Antibody mutations at a histidine-centred site on a CBS domain-containing protein

A loop histidine, surrounded by residues from both antibody chains, marked the site on the target, a CBS domain-containing protein. The binder was an antibody Fv. All structures, gains, losses and unchanged outcomes described here were estimated by computation, not measured.

Target sequence: MNSVNQIMSKNVACVSSSQSIQEAAQLMSQHNVGSIPVVDNSQMKGIITDRDITLRTTAEGRESNTKVSDVMTSHVVSGSPDMSYEEASQMMAQNQIRRLPIVENGQLAGMVALGDLSVNQLSNDSAGSALSNISDQHK

Starting design: VH: QVQLVQSGAEVKKPGASVKVSCKAFGYNFDDYFIHWVRQAPGQGLEWVGWIDPLNGKTNYAQKFQGRVTMTRDTSISTAYMELSRLRSDDTAVYYCAREHRFQLYFDIWGQGTMVTVSS VL: DIQMTQSPSSVSASVGDRVTIACRASESVGYQLNWYQQRPGKAPQLLIYAAKRLQSGVPSRFSGSGSGTDFTLTINSLQPEDFATYYCQQYSPTSYTFGGGTKLEIK

The two are predicted to dock like this:
């Protein structure tokens, strides 16, 4: 009962690598999130963030129909469904992320947010550490 | 069967370049990162960098910045590592390895390519 | 760069012994640590990922422990095929650093 499989979000809004950054941004706005998993044929390929879009289109002069695969962060850490809340919290703190993709056999199984972990008192100290590390990223 | 097969041994003079190939079999080449790791004779493992075959993006260890170039040809499922301005201390076995995507470990390794740099 | 220090650099042991190998990171890596085994003349093979998770097909006499900066690989009841060199490795998308290795030799 203390694995991330019990608390992860399983219906996750995703884009394909060939979709446009405009479509990704629309999903971010609709779901009020800053990051969207990129999934092709059930295989996770990366994460696209609002920061990716801002830095890699505006600074590089790219158009809104640019493919997600050209802009996304393709090399990210992930958790597994059997990961404990403590392990997940520490991974998010170590990598300064608020949402951790959960992957099984290369496929996106779900997403864990820091808020999901803070509801569980067993992982409260780890969630506090993750939030503190993310706040330090603002520089 | 899943495997990585590397090009044969190379002997080079200092100042030259070497290009090692790594051909993937038995899986979808775009689904896994390819890493390069070297091992000097009698020494430990040293990470050189990675390439994402999906988009061609790379990341190199700081020690190799400016001397290494990693490329791929997806039509033949092959990754390449080119190391320029060779020195005698670049003498090593160069391995390619695939990284299990998002679990970040190297599950399949090539057989290694010996590169010898001598005058 | 994160530096990884392994100790001891070599160890002699007998079949049936319990052996521990230590790995220390220069700064916290959380659970982002793997262990590899390399037999002479062969490419490395993964033993343990995420500090403590056993790769499929690896015997249960191998175990990993630790988090943060201090990690241990343990081999219970050493077998003849376990005489090899062992490497720890920390990872992040921009940094993969191996320890210096620990050579395990038969006594």

Numbering is sequential along each chain rather than by an antibody scheme, and binder residues are labelled heavy or light. Target His75 initially lay among heavy Phe33, Trp50, Glu99 and Leu104 and light Pro93 and Tyr96. Each step was made on, and compared with, the best design so far, called the template.

Step 1 changed light Arg53 to Leu in CDR-L2, where the arginine formed salt bridges with target Asp82 and Glu87. For this binder, the mutation was predicted to hinder binding severely, and it was dropped. The complex could not be modelled reliably, perhaps because leucine offered no charge to the two carboxylates.

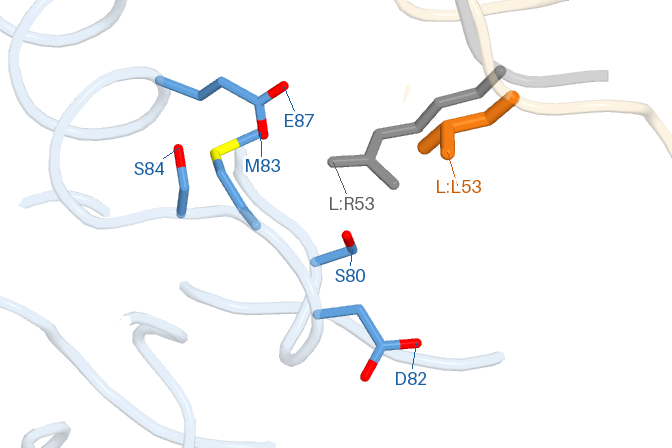
Light Arg53 (gray) to Leu (orange), with target residues including Asp82 and Glu87 in blue. Only one of the repeated predictions is pictured each time, with dashes for its possible hydrogen bonds; a bond that most other predictions lack is treated as absent in the text.

Step 2 changed the same salt-bridging light Arg53 to Tyr. The prediction amounted to a large loss for binding, and the template stood. No dependable binding pose emerged, suggesting that an aromatic ring and hydroxyl could not replace the cation.

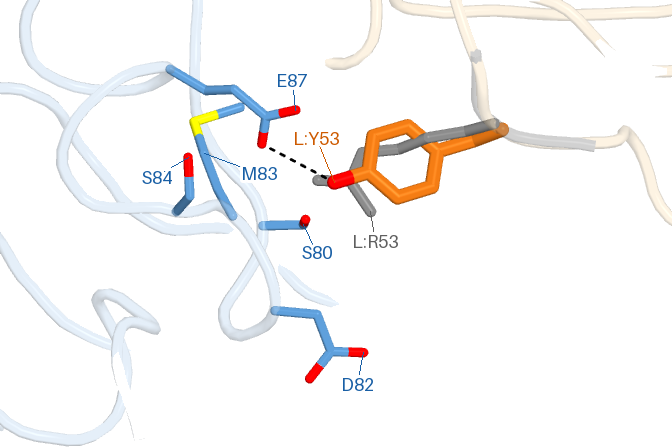
Light Arg53 to Tyr, near target Asp82, Met83 and Glu87.

Step 3 combined heavy Arg101 to Asn in CDR-H3 with light Val29 to Ile in CDR-L1. The arginine had hydrogen-bonded to the backbone of target Lys45, while the valine only grazed target Gln94. With the template as the baseline, the pair sharply lowered predicted affinity and was discarded. The antibody's placement became uncertain, and neither mutation could be blamed individually.

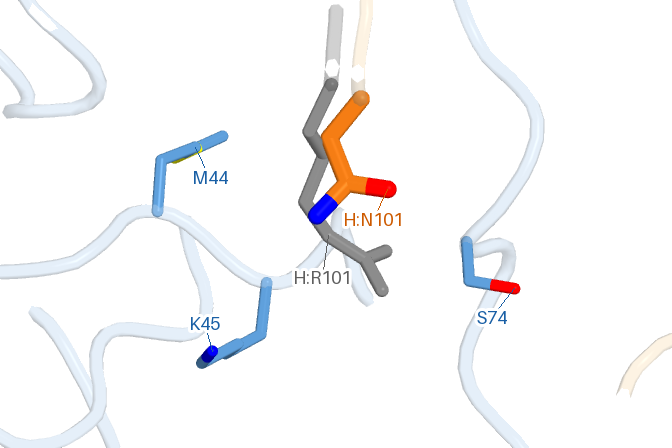
Heavy Arg101 to Asn, with target Met44, Lys45 and Ser74.

Step 4 changed heavy Leu54 to Phe in CDR-H2 and light Arg53 to Ile. The leucine had rested against target Lys45, and the arginine had paired with target Asp82 and Glu87. In this variant, interaction was predicted to be strongly disfavoured, and neither mutation was kept. No trustworthy complex was obtained. Removing the charge may have been enough, so the phenylalanine's effect remained unknown.

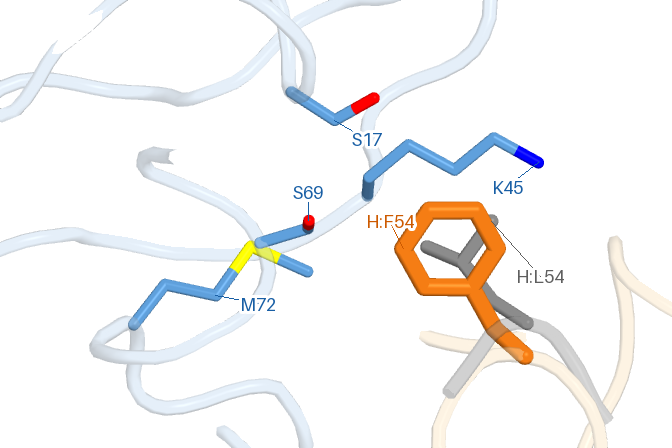
Heavy Leu54 to Phe, with target Lys45, Ser69 and Met72.

Step 5 changed heavy Asp30 to Ala in CDR-H1, where the aspartate scarcely reached target Lys45. With alanine included, the binder was expected to track the template closely, and the template was retained. Contact stayed marginal, consistent with a dispensable side chain, although heavy Arg101 now lay near the similarly charged target Lys45.

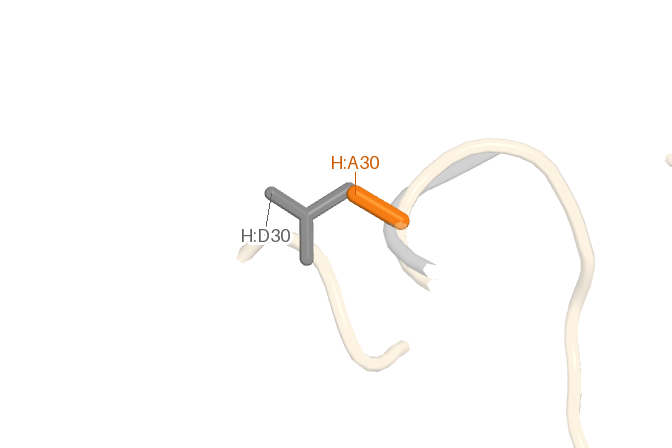
Heavy Asp30 to Ala, with no target residue near enough to be drawn.

Step 6 changed light Arg53, the partner of target Asp82 and Glu87, to Asn. The mutation hindered predicted binding and was rejected. Asparagine made no persistent target contact, probably because it was too short and lacked a charge.

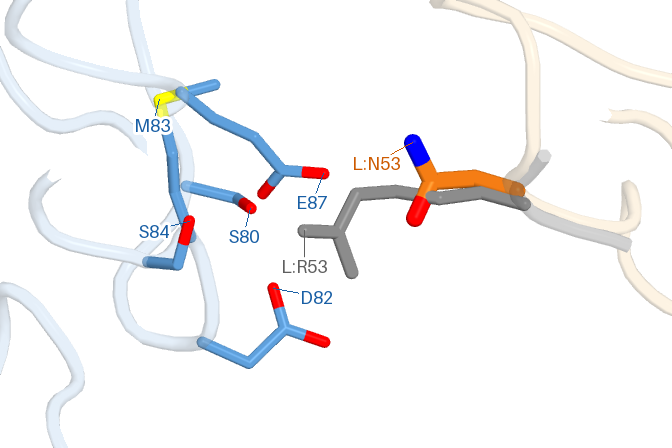
Light Arg53 to Asn, with target Asp82, Ser84 and Glu87.

Step 7 paired heavy Leu104 to Tyr with light Gln32 to Asn. The leucine had packed against target His75 and Val77, and the glutamine had hydrogen-bonded to target Asn95. The computed result was essentially neutral for binding, so the template stayed. Tyrosine kept the packing and added hydrogen bonds to target Ser78 and the Val76 backbone. Asparagine lost the bond to target Asn95, and the salt bridge from light Arg53 to target Glu87 also disappeared. Gains and losses may have cancelled.

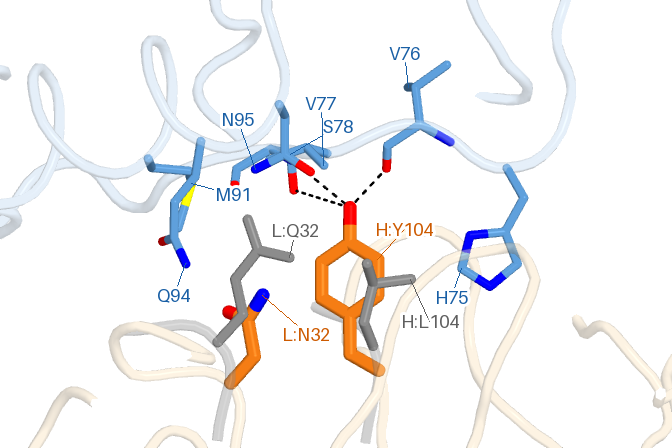
Heavy Leu104 to Tyr and light Gln32 to Asn, with target His75 through Ser78, Met91 and Asn95.

Step 8 changed heavy Phe102 to Ser and heavy Leu104 to Met. The phenylalanine had covered target Met44, Lys45, Gly46, Val76 and Val103, with its backbone bonded to target Ser78; the leucine had contacted target His75 and Val77. Relative to the template, the pair raised predicted affinity and was carried forward. Serine retained a backbone hydrogen bond to target Ser78 and contact with Val103, while methionine lay against target His75. Heavy Asn55 gained a hydrogen bond to target Ser74, and light Pro93 reached target Val77. A less bulky CDR-H3 may have let neighbouring loops settle closer, though neither mutation was tested alone.

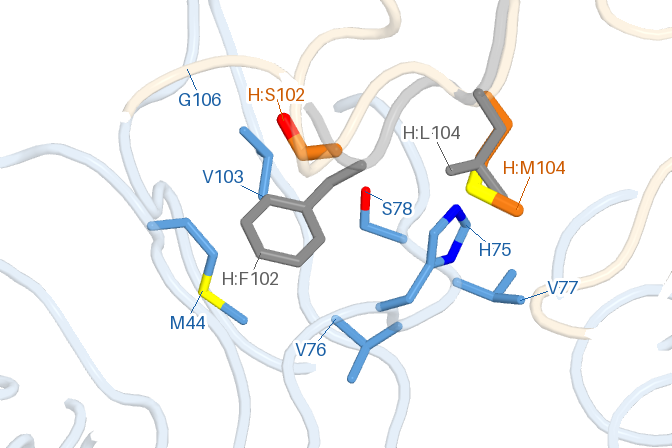
Heavy Phe102 to Ser and Leu104 to Met, with target Met44, His75, Ser78 and Val103.

Step 9 combined heavy Leu54 to Arg with light Gln32 to Ala, replacing residues that packed against target Lys45 and hydrogen-bonded to target Asn95, respectively. In this variant, modelled interaction was heavily disfavoured, and the pair was dropped. No pose could be assigned with confidence. Repulsion from the lysine and loss of the hydrogen bond were both plausible causes.

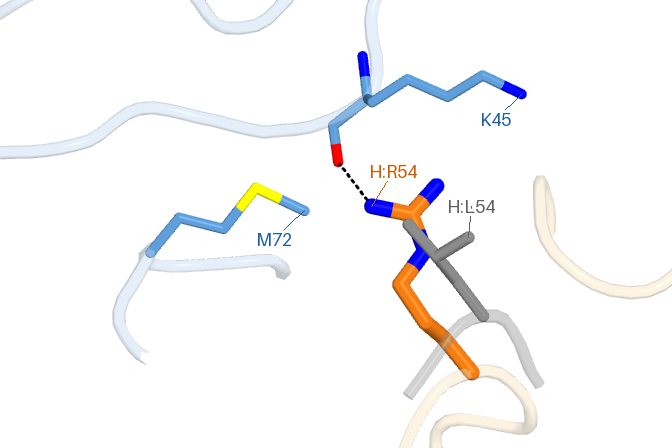
Heavy Leu54 to Arg, with target Lys45 and Met72.

Step 10 changed heavy His100 to Arg and heavy Arg101 to Asn. The histidine had leaned on target Gly106, while the outgoing arginine had packed against target Lys45 and bonded to its backbone. With both included, the binder was predicted to outbind the template, and replaced it. The new residues touched the target only lightly, but the heavy Asp30 backbone bonded to target Lys45, heavy Met104 reached target Val77, and light Tyr96 regained packing against target His75. Moving positive charge away from the lysine may have helped. Heavy Asn101 was thus acceptable in this setting, despite step 3.

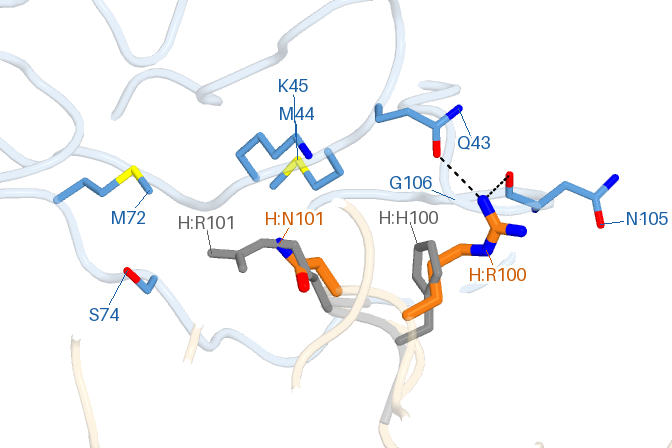
Heavy His100 to Arg and Arg101 to Asn, with target Met44, Lys45, Asn105 and Gly106.

Step 11 changed heavy Phe33 to Ala, removing a ring that lay against target Ser74 and His75. For this binder, the mutation was computed to impair binding and was not kept. Alanine only brushed the histidine, and heavy Asn55 lost its bond to target Ser74. The ring probably both supplied packing and supported neighbouring contacts.

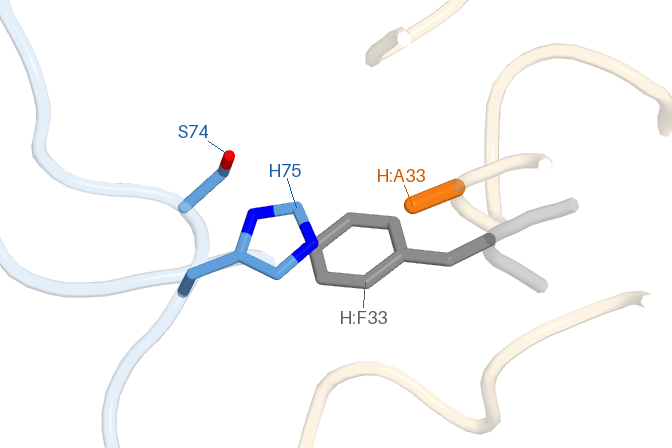
Heavy Phe33 to Ala, with target Ser74 and His75.

Step 12 joined heavy Asp30 to Tyr with heavy Glu99 to Asp. The outgoing aspartate's backbone had bonded to target Lys45, and the glutamate had both hydrogen-bonded to and packed against target His75. The prediction pointed to a loss for binding, and the template stood. Both hydrogen bonds survived, but heavy Asp99 no longer packed against the histidine. Shortening this acid seemed the likelier cause, although tyrosine could not be excluded.

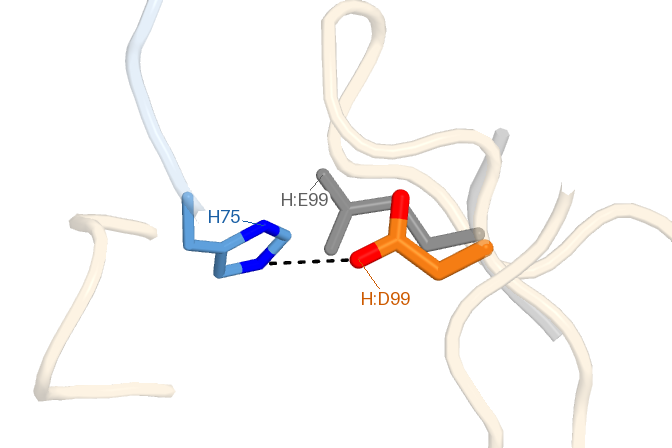
Heavy Glu99 to Asp, with target His75.

Step 13 changed light Val29, in glancing contact with target Gln94, to Ala. Against the template, the mutation raised computed affinity and was adopted. Alanine's contact remained slight, while heavy Asn101 gained a hydrogen bond to the target Lys45 backbone. Local contacts did not explain the gain; an effect on CDR-L1 shape was possible.

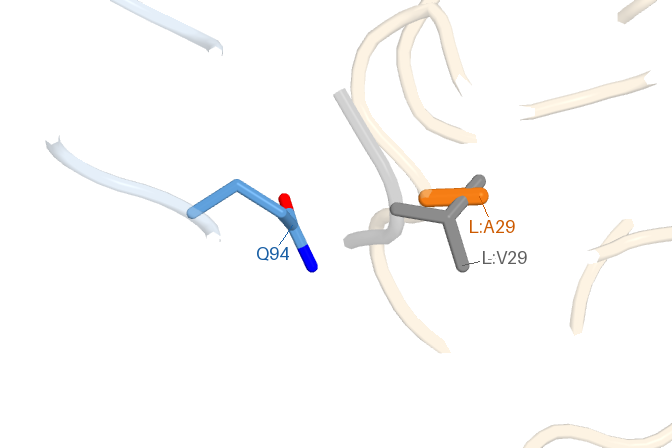
Light Val29 to Ala, with target Gln94.

Step 14 changed heavy Met104 to Thr and light Tyr31 to Val. The methionine had spanned target His75, Val76 and Val77, and the tyrosine had lain against Glu87 and Gln90 on a target helix. In this variant, interaction was expected to be greatly disfavoured, and both mutations were discarded. Threonine packed only against target Val77 and valine only against target Gln90, while heavy Trp50 lost its hydrogen bond to target His75. The shorter, beta-branched side chains probably covered too little surface, despite some new contacts elsewhere.

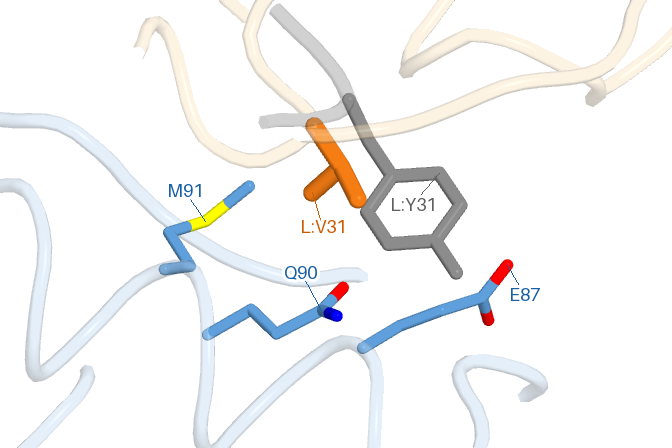
Light Tyr31 to Val, with target Glu87, Gln90 and Met91.

Step 15 changed heavy Gln103, which skimmed target Asn105 and Gly106, to Glu. With glutamate included, the binder was predicted to outbind the template, and the mutation was kept. Its own contacts stayed marginal. Heavy Ser102 exchanged a hydrogen bond to the target Val76 backbone for one to target Ser78, and light Tyr96 lost its bond to target His75. These shifts offered no clear explanation.

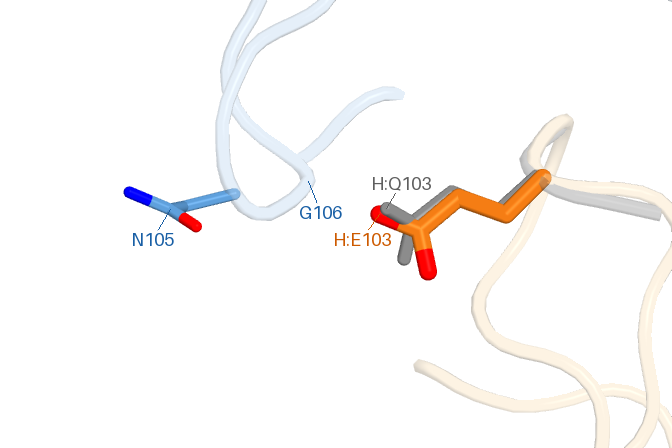
Heavy Gln103 to Glu, with target Asn105 and Gly106.

The step 15 design was the best overall and was predicted to bind far better than the starting design. It carried heavy His100 to Arg, Arg101 to Asn, Phe102 to Ser, Gln103 to Glu and Leu104 to Met, plus light Val29 to Ala.

Final design: VH: QVQLVQSGAEVKKPGASVKVSCKAFGYNFDDYFIHWVRQAPGQGLEWVGWIDPLNGKTNYAQKFQGRVTMTRDTSISTAYMELSRLRSDDTAVYYCARERNSEMYFDIWGQGTMVTVSS VL: DIQMTQSPSSVSASVGDRVTIACRASESAGYQLNWYQQRPGKAPQLLIYAAKRLQSGVPSRFSGSGSGTDFTLTINSLQPEDFATYYCQQYSPTSYTFGGGTKLEIK

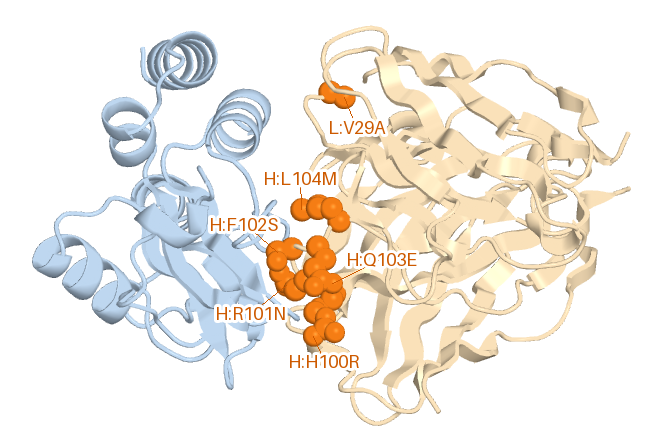
The whole final complex, with the target pale blue, the binder pale orange and side chains differing from the start as orange spheres.

The predictions favoured enclosing target His75 with aromatic rings at heavy 33, heavy 50 and light 96, glutamate at heavy 99 and a long hydrophobic side chain at heavy 104. Near the target helix, they favoured light Arg53 opposite target Asp82 and Glu87, and designs retaining light Tyr31 for packing and light Gln32 for hydrogen bonding. Around target Lys45, the preferred designs kept the heavy Asp31 salt bridge and heavy Leu54 packing. Alanine at light 29 and glutamate at heavy 103 were each favoured alone, whereas heavy Arg100 and the small, polar heavy Asn101 and Ser102 were supported only within paired mutations. The predictions argued against an uncharged residue at light 53 or removal of the ring at heavy 33. Less certainly, because the mutations came in pairs, they also argued against shortening heavy 99, heavy 104 or light 31, or placing a positive charge at heavy 54.